Nanobody designs against a Corynebacterium DUF3806 domain-containing protein

The starting design was a 113-residue nanobody, modelled with its CDR2 loop against a largely helical face of a DUF3806 domain-containing protein from Corynebacterium.

Target (possibly a single domain): MLSMDIQQLDAETTAWKDSLLRAAQEAGFHFEPPKLFEDFETMVEQYKQAAASDPDIDVTDIQQMWGIVVGEYLREKMGMEWVVITDDYGTDLAILATAPNGDHVYSCPIIVVGKRFSPDYEPGQLEFFCNQFMVTSLAQLQ

Starting design: DVQLVESGGGLVQPGGSLRLSCAASESISNSDAMAWYRQGPGEQRELVAVIYGPFYTKYADSVKGRFTISRDNAKNMVYLLMSNLRPEDTAVYYCNRGRSGPWGQGTQVTVSS

Modelled complex:
């Protein structure tokens, strides 16, 4: 079993996350379906076209912004909290809730979004992930 | 103090084209969400287009397929290429970083038969 450390966001990480949320809101990002996922599908198509010309294109800003947007959607929908998780593979921003039996239910939305920057992305993959995460999480949190 | 100055507006016939420019007084980068807004007579200001990162763009439904936002970070410029203009595109167009002020004077676009 891998060890895992869960920490509350410090002030600097909170400010960073909140600045991305504010920027997304000001830029007109939609935080709820169906527009959330429609806009994501559009963004992935734009990525595929850009990456065809520049396979090393830097997606960091896009990945972080979309990760925060998707994460905030899931956090609000599921009543979760933002945390930082460190395990043997790295340190990541996550949304998390704790079940009555003490088990943790969580997702790292920046990583989730990052996995979708692929020429093999098929439409609907993110929405399917989010829906399955919510179904599985509700089952565990009861 | 970032200043954003809009230009390139004018009077154009329906079906015509214009290219709006937005000059920033300070450096802009891919981490800045830059946007065009417009305000028609008696209307609220609305988001027209946004650009973020090296490739992400989004448009209001009313302008999709007709308008193109772009930027040149080396020149501190944001552009809005407007094609197939319609009378309902008549408005003062504003460039901004986000939707919070301060707003500049904007540039008037008038599409008239």
């Amino acid at each position: 079993m891998l060890s895992m450390d869960i920490q509350q966001l410090d002030a600097e990480t909170t400010a960073w996350k909140d600045s991305l949320l504010r920027a997304a809101q000001e830029a007109g990002f939609h935080f709820e379906p169906p527009k959330l996922f429609e806009d994501f599908e559009t963004m992935v198509e734009q990525y595929k076209q850009a990456a065809a010309s520049d396979p090393d294109i830097d997606v960091t800003d896009i990945q972080q912004m979309w990760g925060i947007v998707v994460g905030e959607y899931l956090r609000e929908k599921m009543g979760m909290e933002w945390v930082v998780i460190t395990d043997d593979y790295g340190t990541d921003l996550a949304i998390l809730a704790t079940a009555p039996n003490g088990d943790h239910v969580y997702s790292c939305p920046i990583i989730v979004v990052g996995k979708r920057f692929s020429p093999d992305y098929e439409p609907g993959q993110l929405e399917f992930f989010c829906n399955q995460f919510m179904v599985t999480s509700l089952a565990q949190l009861q | 103090d970032v200043q954003l100055v809009e230009s390139g507006g004018g009077l154009v016939q329906p079906g015509g084209s214009l290219r709006l420019s937005c000059a920033a007084s300070e450096s802009i980068s891919n981490s800045d969400a830059m946007a065009w807004y417009r305000q028609g007579p008696g209307e609220q200001r609305e988001l027209v287009a946004v650009i973020y990162g090296p490739f992400y763009t989004k448009y209001a439904d009313s302008v999709k397929g007709r308008f193109t936002i772009s930027r040149d970070n080396a020149k501190n410029m944001v552009y809005l290429l407007m094609s197939n203009l319609r009378p309902e595109d008549t408005a003062v167009y504003y460039c901004n970083r986000g939707r919070s002020g301060p707003w500049g004077q904007g540039t008037q676009v008038t599409v008239s038969s």

Numbering runs sequentially along each chain, not by an antibody scheme. The binder's Tyr52, Phe55 and Tyr56 covered a mostly hydrophobic patch that included the target's Phe29, Met43, Ile62 and Met65. Nearby, the binder's Lys58 formed a salt bridge with target Asp39, and CDR3 reached target Glu26. All structures and outcomes here were computed, and nothing was measured in a lab.

1. Y52N+G53I+K58L changed three CDR2 residues. Tyr52 had packed against the target's Asp61, Ile62 and Met65 and hydrogen-bonded to the Asp61 backbone, while Gly53 had grazed Ile62. Lys58 had paired with target Asp39 and hydrogen-bonded to His30 and the Gly28 backbone. Predicted binding was far weaker than for the start, which remained the running best. No reliable pose emerged, and the lost ring, lost charge and added bulk could each have contributed.

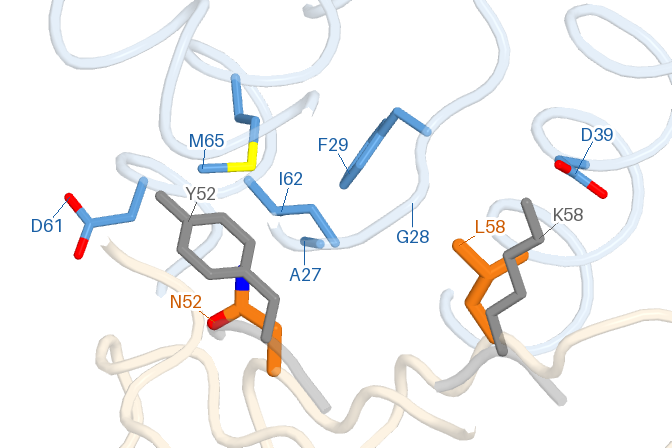
K58L and Y52N near target Asp39, Asp61, Ile62 and Met65, with old side chains gray, new ones orange and target residues blue. In every panel, a dashed line is a polar contact in that particular model; the text counts only contacts that most of the models share.

2. Y56E replaced a binder ring that had rested on the target's Phe29, Met43 and Trp66. Predicted affinity fell. Glu56 touched Met43 and Ile62 and hydrogen-bonded to Trp66, while the binder's Lys58 lost its hydrogen bonds to Gly28 and His30. One new hydrogen bond probably could not repay placing a charge among hydrophobic side chains.

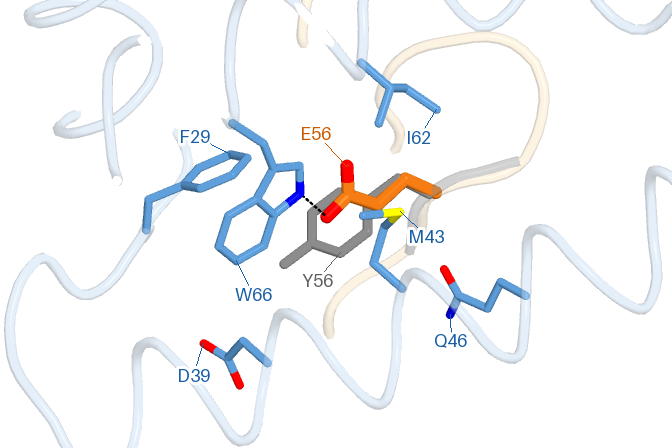
Y56E with target Phe29, Met43, Ile62 and Trp66.

3. G53V added a branched side chain where the binder's glycine had only brushed target Ile62. The design came out far behind in the prediction and could not be placed with confidence. Glycine may have been needed for the tight space, or for a backbone turn that valine adopts poorly.

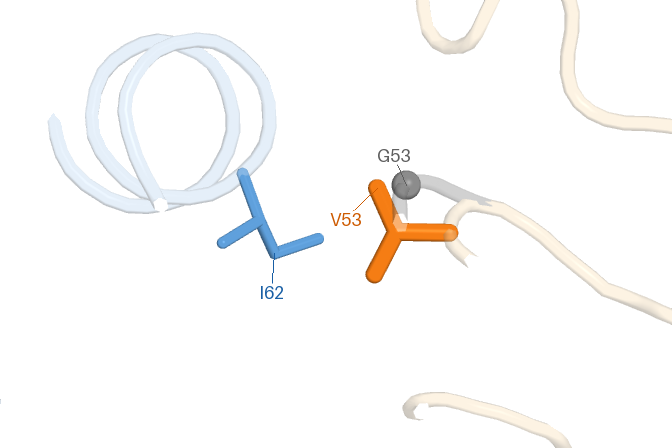
G53V beside target Ile62.

4. V50F+F55I+S100Q altered CDR2 and CDR3. Val50 had touched target Ala27, Ser100 had hydrogen-bonded to Glu26, and Phe55 had nestled among Met43, Gln46, Tyr47, Ala50, Ile57, Val59 and Ile62. This was a much poorer predicted binder, with no dependable pose. Isoleucine may have underfilled the Phe55 site, though the other edits could also have been responsible.

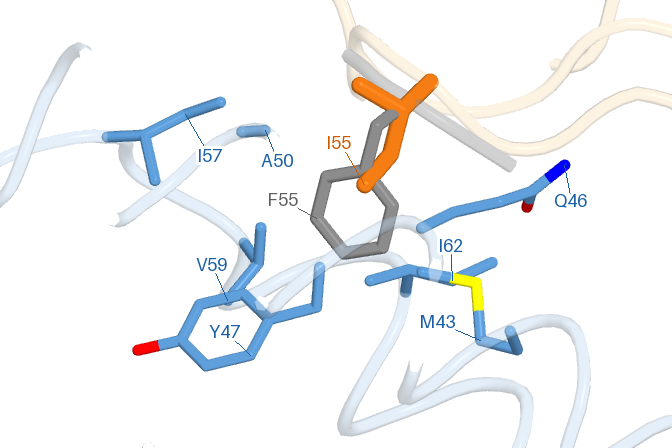
F55I among target Met43, Tyr47, Ile57 and Ile62.

5. Y52W enlarged the binder ring that had lain on target Asp61, Ile62 and Met65. The edit was predicted to diminish binding. Trp52 kept Ile62 and Met65 and reached Ala23 and Phe29, but no longer met Asp61. The binder's Tyr56 also lost Trp66, and Lys58 lost its hydrogen bonds, suggesting that the larger ring displaced its neighbours.

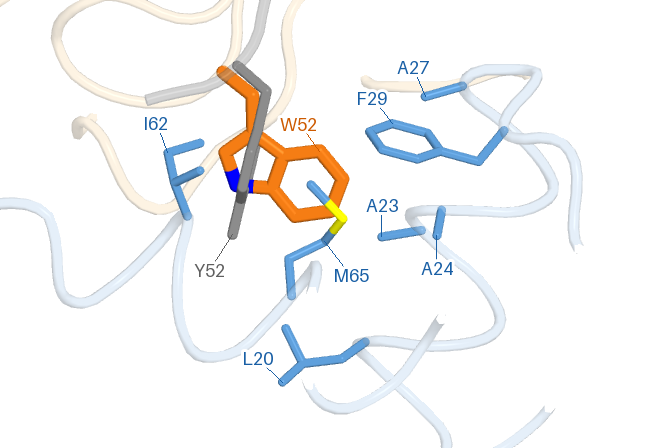
Y52W with target Ala23, Phe29, Ile62 and Met65.

6. Y52D put a short acid in place of the same tyrosine, which had covered target Ile62 and Met65. Predicted affinity fell steeply, and the pose became uncertain. Aspartate would leave that hydrophobic surface exposed and might repel the target's Asp61.

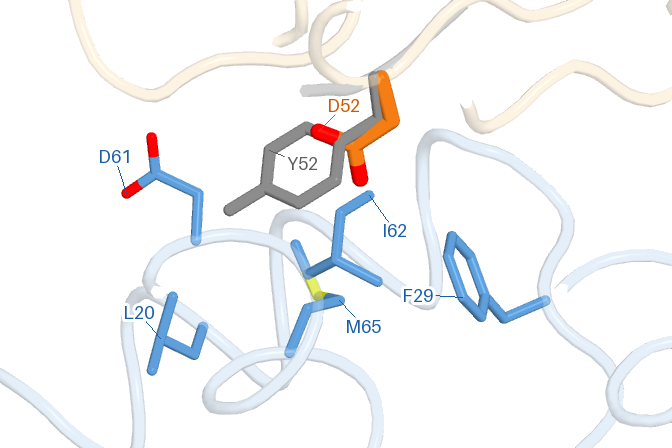
Y52D laid onto the earlier pose, near target Asp61, Ile62 and Met65.

7. R99G removed a CDR3 arginine that had leaned on target Glu26. Predicted binding was essentially unchanged, and the start stayed the running best. Gly99 scarcely reached Glu26, so the arginine's contact had apparently contributed little despite the opposite charges.

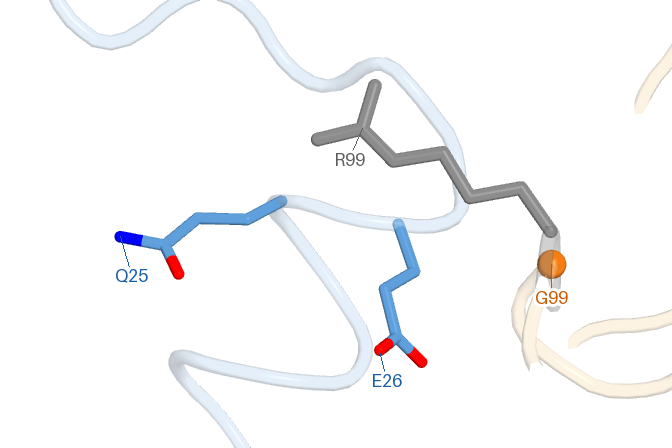
R99G beside target Gln25 and Glu26.

8. N30D+S31V+Y52D changed two CDR1 residues that had skimmed target Asp61, along with the tyrosine that had packed on Asp61, Ile62 and Met65. Predicted binding was much weaker, without a trustworthy pose. Y52D alone had done as much, so the effect of the CDR1 edits could not be read.

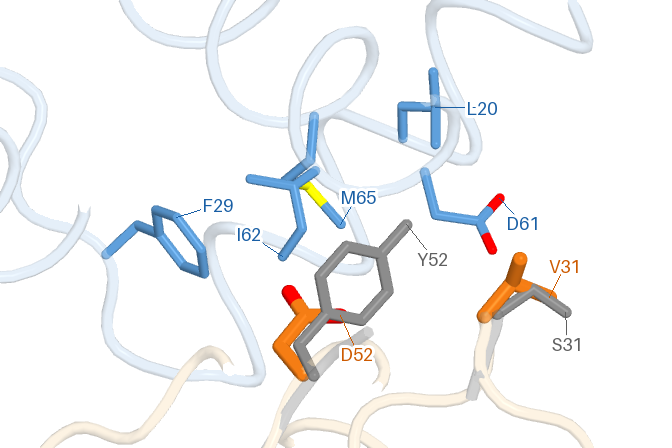
Y52D and S31V laid onto the earlier pose, near target Asp61, Ile62 and Met65.

9. Y56P exchanged the binder tyrosine on target Phe29, Met43 and Trp66 for proline. The design finished well behind in the prediction, and no clear pose was found. Like glutamate, proline gave up the aromatic surface, and it may also have distorted the CDR2 backbone.

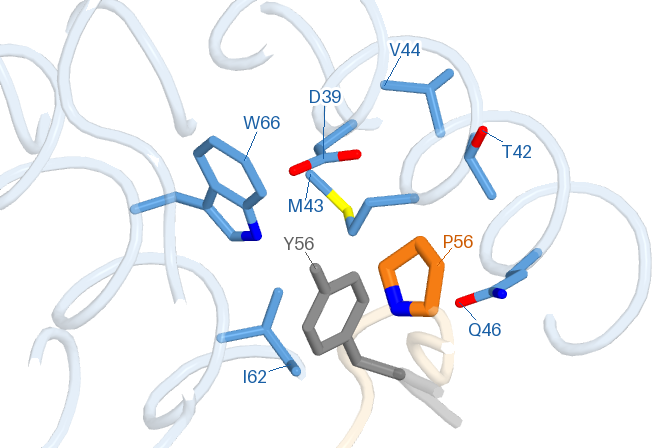
Y56P laid onto the earlier pose, near target Met43, Ile62 and Trp66.

10. F55W widened the binder ring that had sat in the hollow lined by target Met43, Tyr47, Ile57 and Ile62. Predicted affinity dropped. The pose was too uncertain to assign contacts, but the hollow may have been too small for tryptophan.

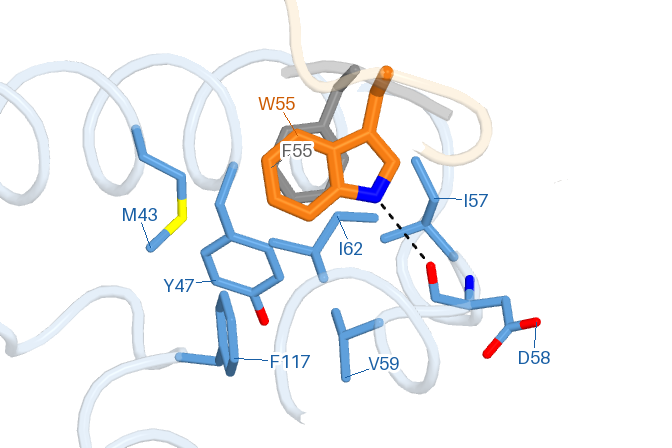
F55W among target Met43, Tyr47, Ile57, Ile62 and Phe117.

11. Y52F removed the hydroxyl from the binder tyrosine that had hydrogen-bonded to the target's Asp61 backbone. The design came out level in the prediction and was not carried forward. Phe52 lost that bond but still packed against Asp61, Ile62 and Met65. The ring therefore seemed to matter more than the hydroxyl.

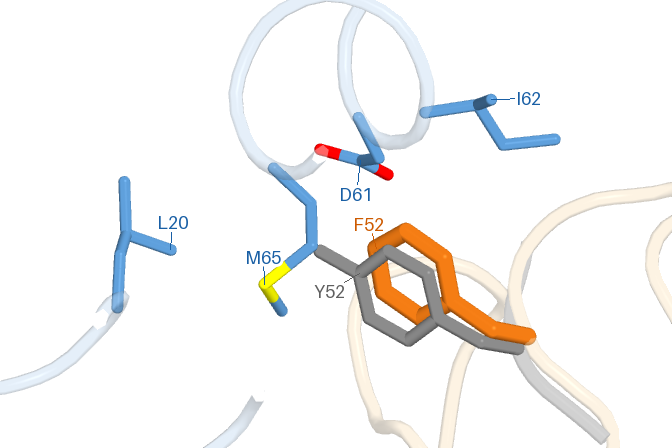
Y52F with target Asp61, Ile62 and Met65.

12. N30E+Y52W+T57Q spanned CDR1 and CDR2. Asn30 had grazed target Asp61, Tyr52 had covered Asp61, Ile62 and Met65, and Thr57 had hydrogen-bonded to Gln46 through both backbone and side chain. The result was a poorer predicted binder. Glu30 made no lasting contact, Gln57 kept only the backbone bond, and Trp52 sat as in design 5, with the same losses at the binder's Tyr56 and Lys58. The tryptophan could have accounted for the decline.

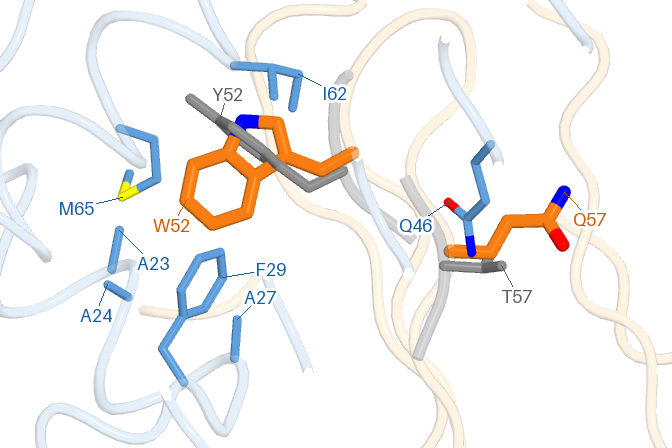
Y52W and T57Q with target Ala23, Phe29, Gln46, Ile62 and Met65.

13. Y52R brought a long, positive side chain to where the binder's ring had met target Asp61, Ile62 and Met65. Predicted binding weakened sharply, leaving no credible pose. Even with Asp61 nearby, this site seemed to favor a flat hydrophobic ring over either charge.

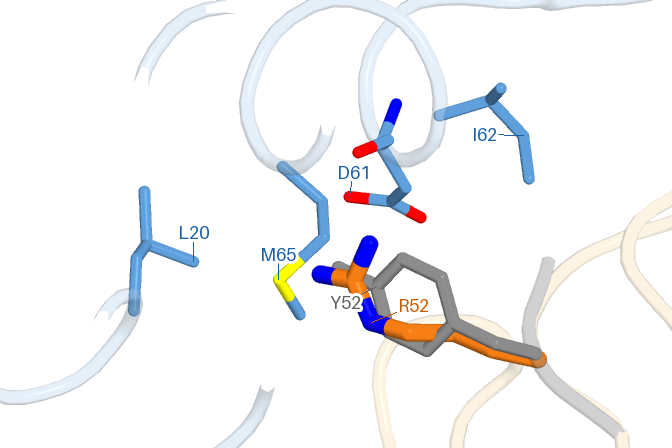
Y52R laid onto the earlier pose, near target Asp61, Ile62 and Met65.

14. A33V+R99G+G101D edited CDR1 and CDR3. Ala33 had just reached target Ala27, Arg99 had rested on Glu26, and Gly101 had made no consistent contact. Predicted affinity rose, and this became the running best, with all three edits kept. Val33 lightly touched target Ala23, Ala27 and Met65, Gly99 grazed Glu26, and Asp101 made no stable contact. The binder's Ser31 gained a hydrogen bond to Asp61 and its Leu47 met Ala27, while Ser100 lost its bond to Glu26. Valine may have filled a small gap, but only R99G had been tried alone, with little effect, so no single edit could be credited.

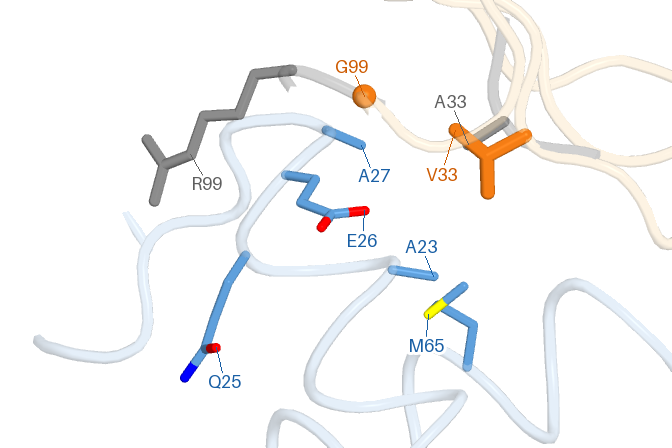
A33V and R99G with target Ala23, Glu26, Ala27 and Met65.

15. V50L+F55E+G98K was built on design 14. Val50 had touched target Ala27, Phe55 had filled the hollow around Met43, Tyr47 and Ile62, and Gly98 had brushed Glu26. The combination was predicted to diminish binding greatly and gave no convincing pose. Burying glutamate in a hydrophobic hollow was a plausible cause, though it was not tested separately.

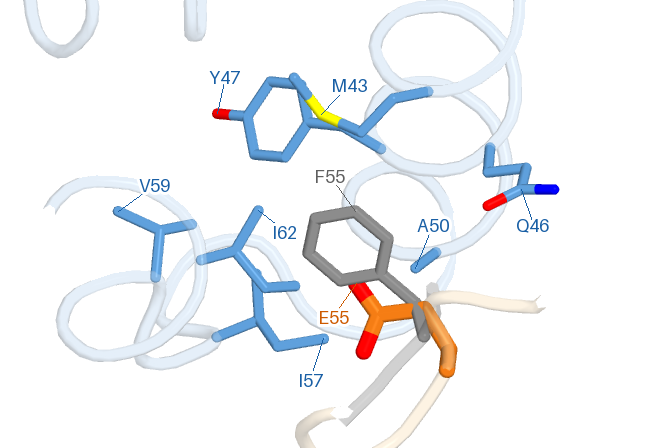
F55E laid onto the earlier pose, among target Met43, Tyr47, Ile57 and Ile62.

16. G53Y+T57P+K58Y replaced the binder glycine beside target Ile62, the threonine bonded to Gln46, and the lysine that had engaged Gly28, His30 and Asp39. It fell far behind design 14 in the prediction, with its placement unresolved. Bulk at position 53 had already been costly, proline cannot donate a backbone hydrogen bond, and tyrosine cannot form a salt bridge, so any of the three could have mattered.

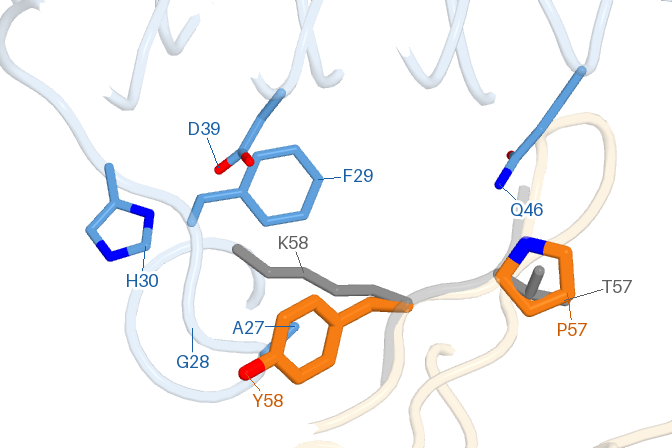
K58Y and T57P laid onto the earlier pose, near target Gly28, His30, Asp39 and Gln46.

17. P54A replaced the CDR2 proline that had packed against target Ile57 and Ile62. Predicted binding was stronger than for design 14, and the edit was kept. Ala54 retained only Ile57, the binder's Tyr56 lost Trp66, and Thr57 lost its side-chain bond to Gln46. The contacts did not explain the gain, although a less constrained loop may have settled more easily.

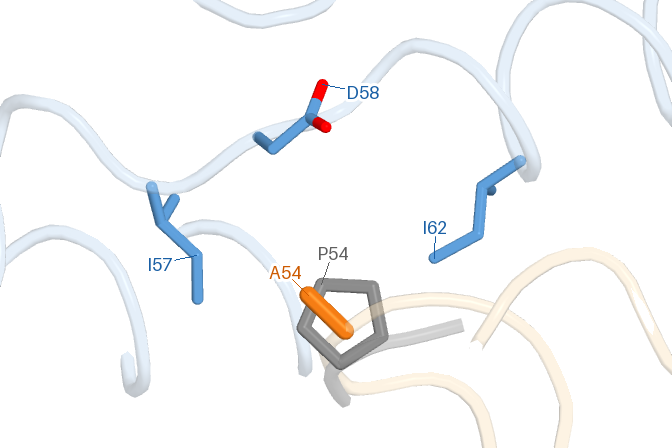
P54A with target Ile57, Asp58 and Ile62.

The overall best was design 17, carrying A33V+P54A+R99G+G101D. It was a far better predicted binder than the start, with a moderately confident modelled interface.

Final design: DVQLVESGGGLVQPGGSLRLSCAASESISNSDVMAWYRQGPGEQRELVAVIYGAFYTKYADSVKGRFTISRDNAKNMVYLLMSNLRPEDTAVYYCNRGGSDPWGQGTQVTVSS

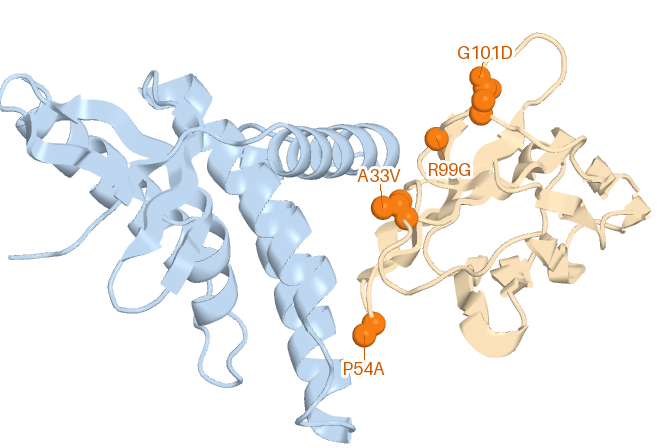
The final complex, with the target pale blue, the binder pale orange and side chains that differ from the start as orange spheres.

Against this target, the predictions favored a CDR2 that laid three aromatic rings on the hydrophobic patch. Binder position 52 suited tyrosine or phenylalanine over target Ile62 and Met65, position 55 suited phenylalanine between Met43, Tyr47 and Ile57, and position 56 suited tyrosine against Phe29 and Met43. The turn between them did best with glycine at 53 and alanine at 54.

Around that core, the final binder had Lys58 paired with target Asp39, the Thr57 backbone bonded to Gln46, Ser31 bonded to Asp61, and the aliphatic Val33, Leu47 and Val50 against Ala23 and Ala27. None of these was tested alone, so their individual value was less certain. The binder's Arg99 appeared dispensable. The predictions disfavored charges in place of the rings, tryptophan at 52 or 55, bulk at 53 and proline at 56.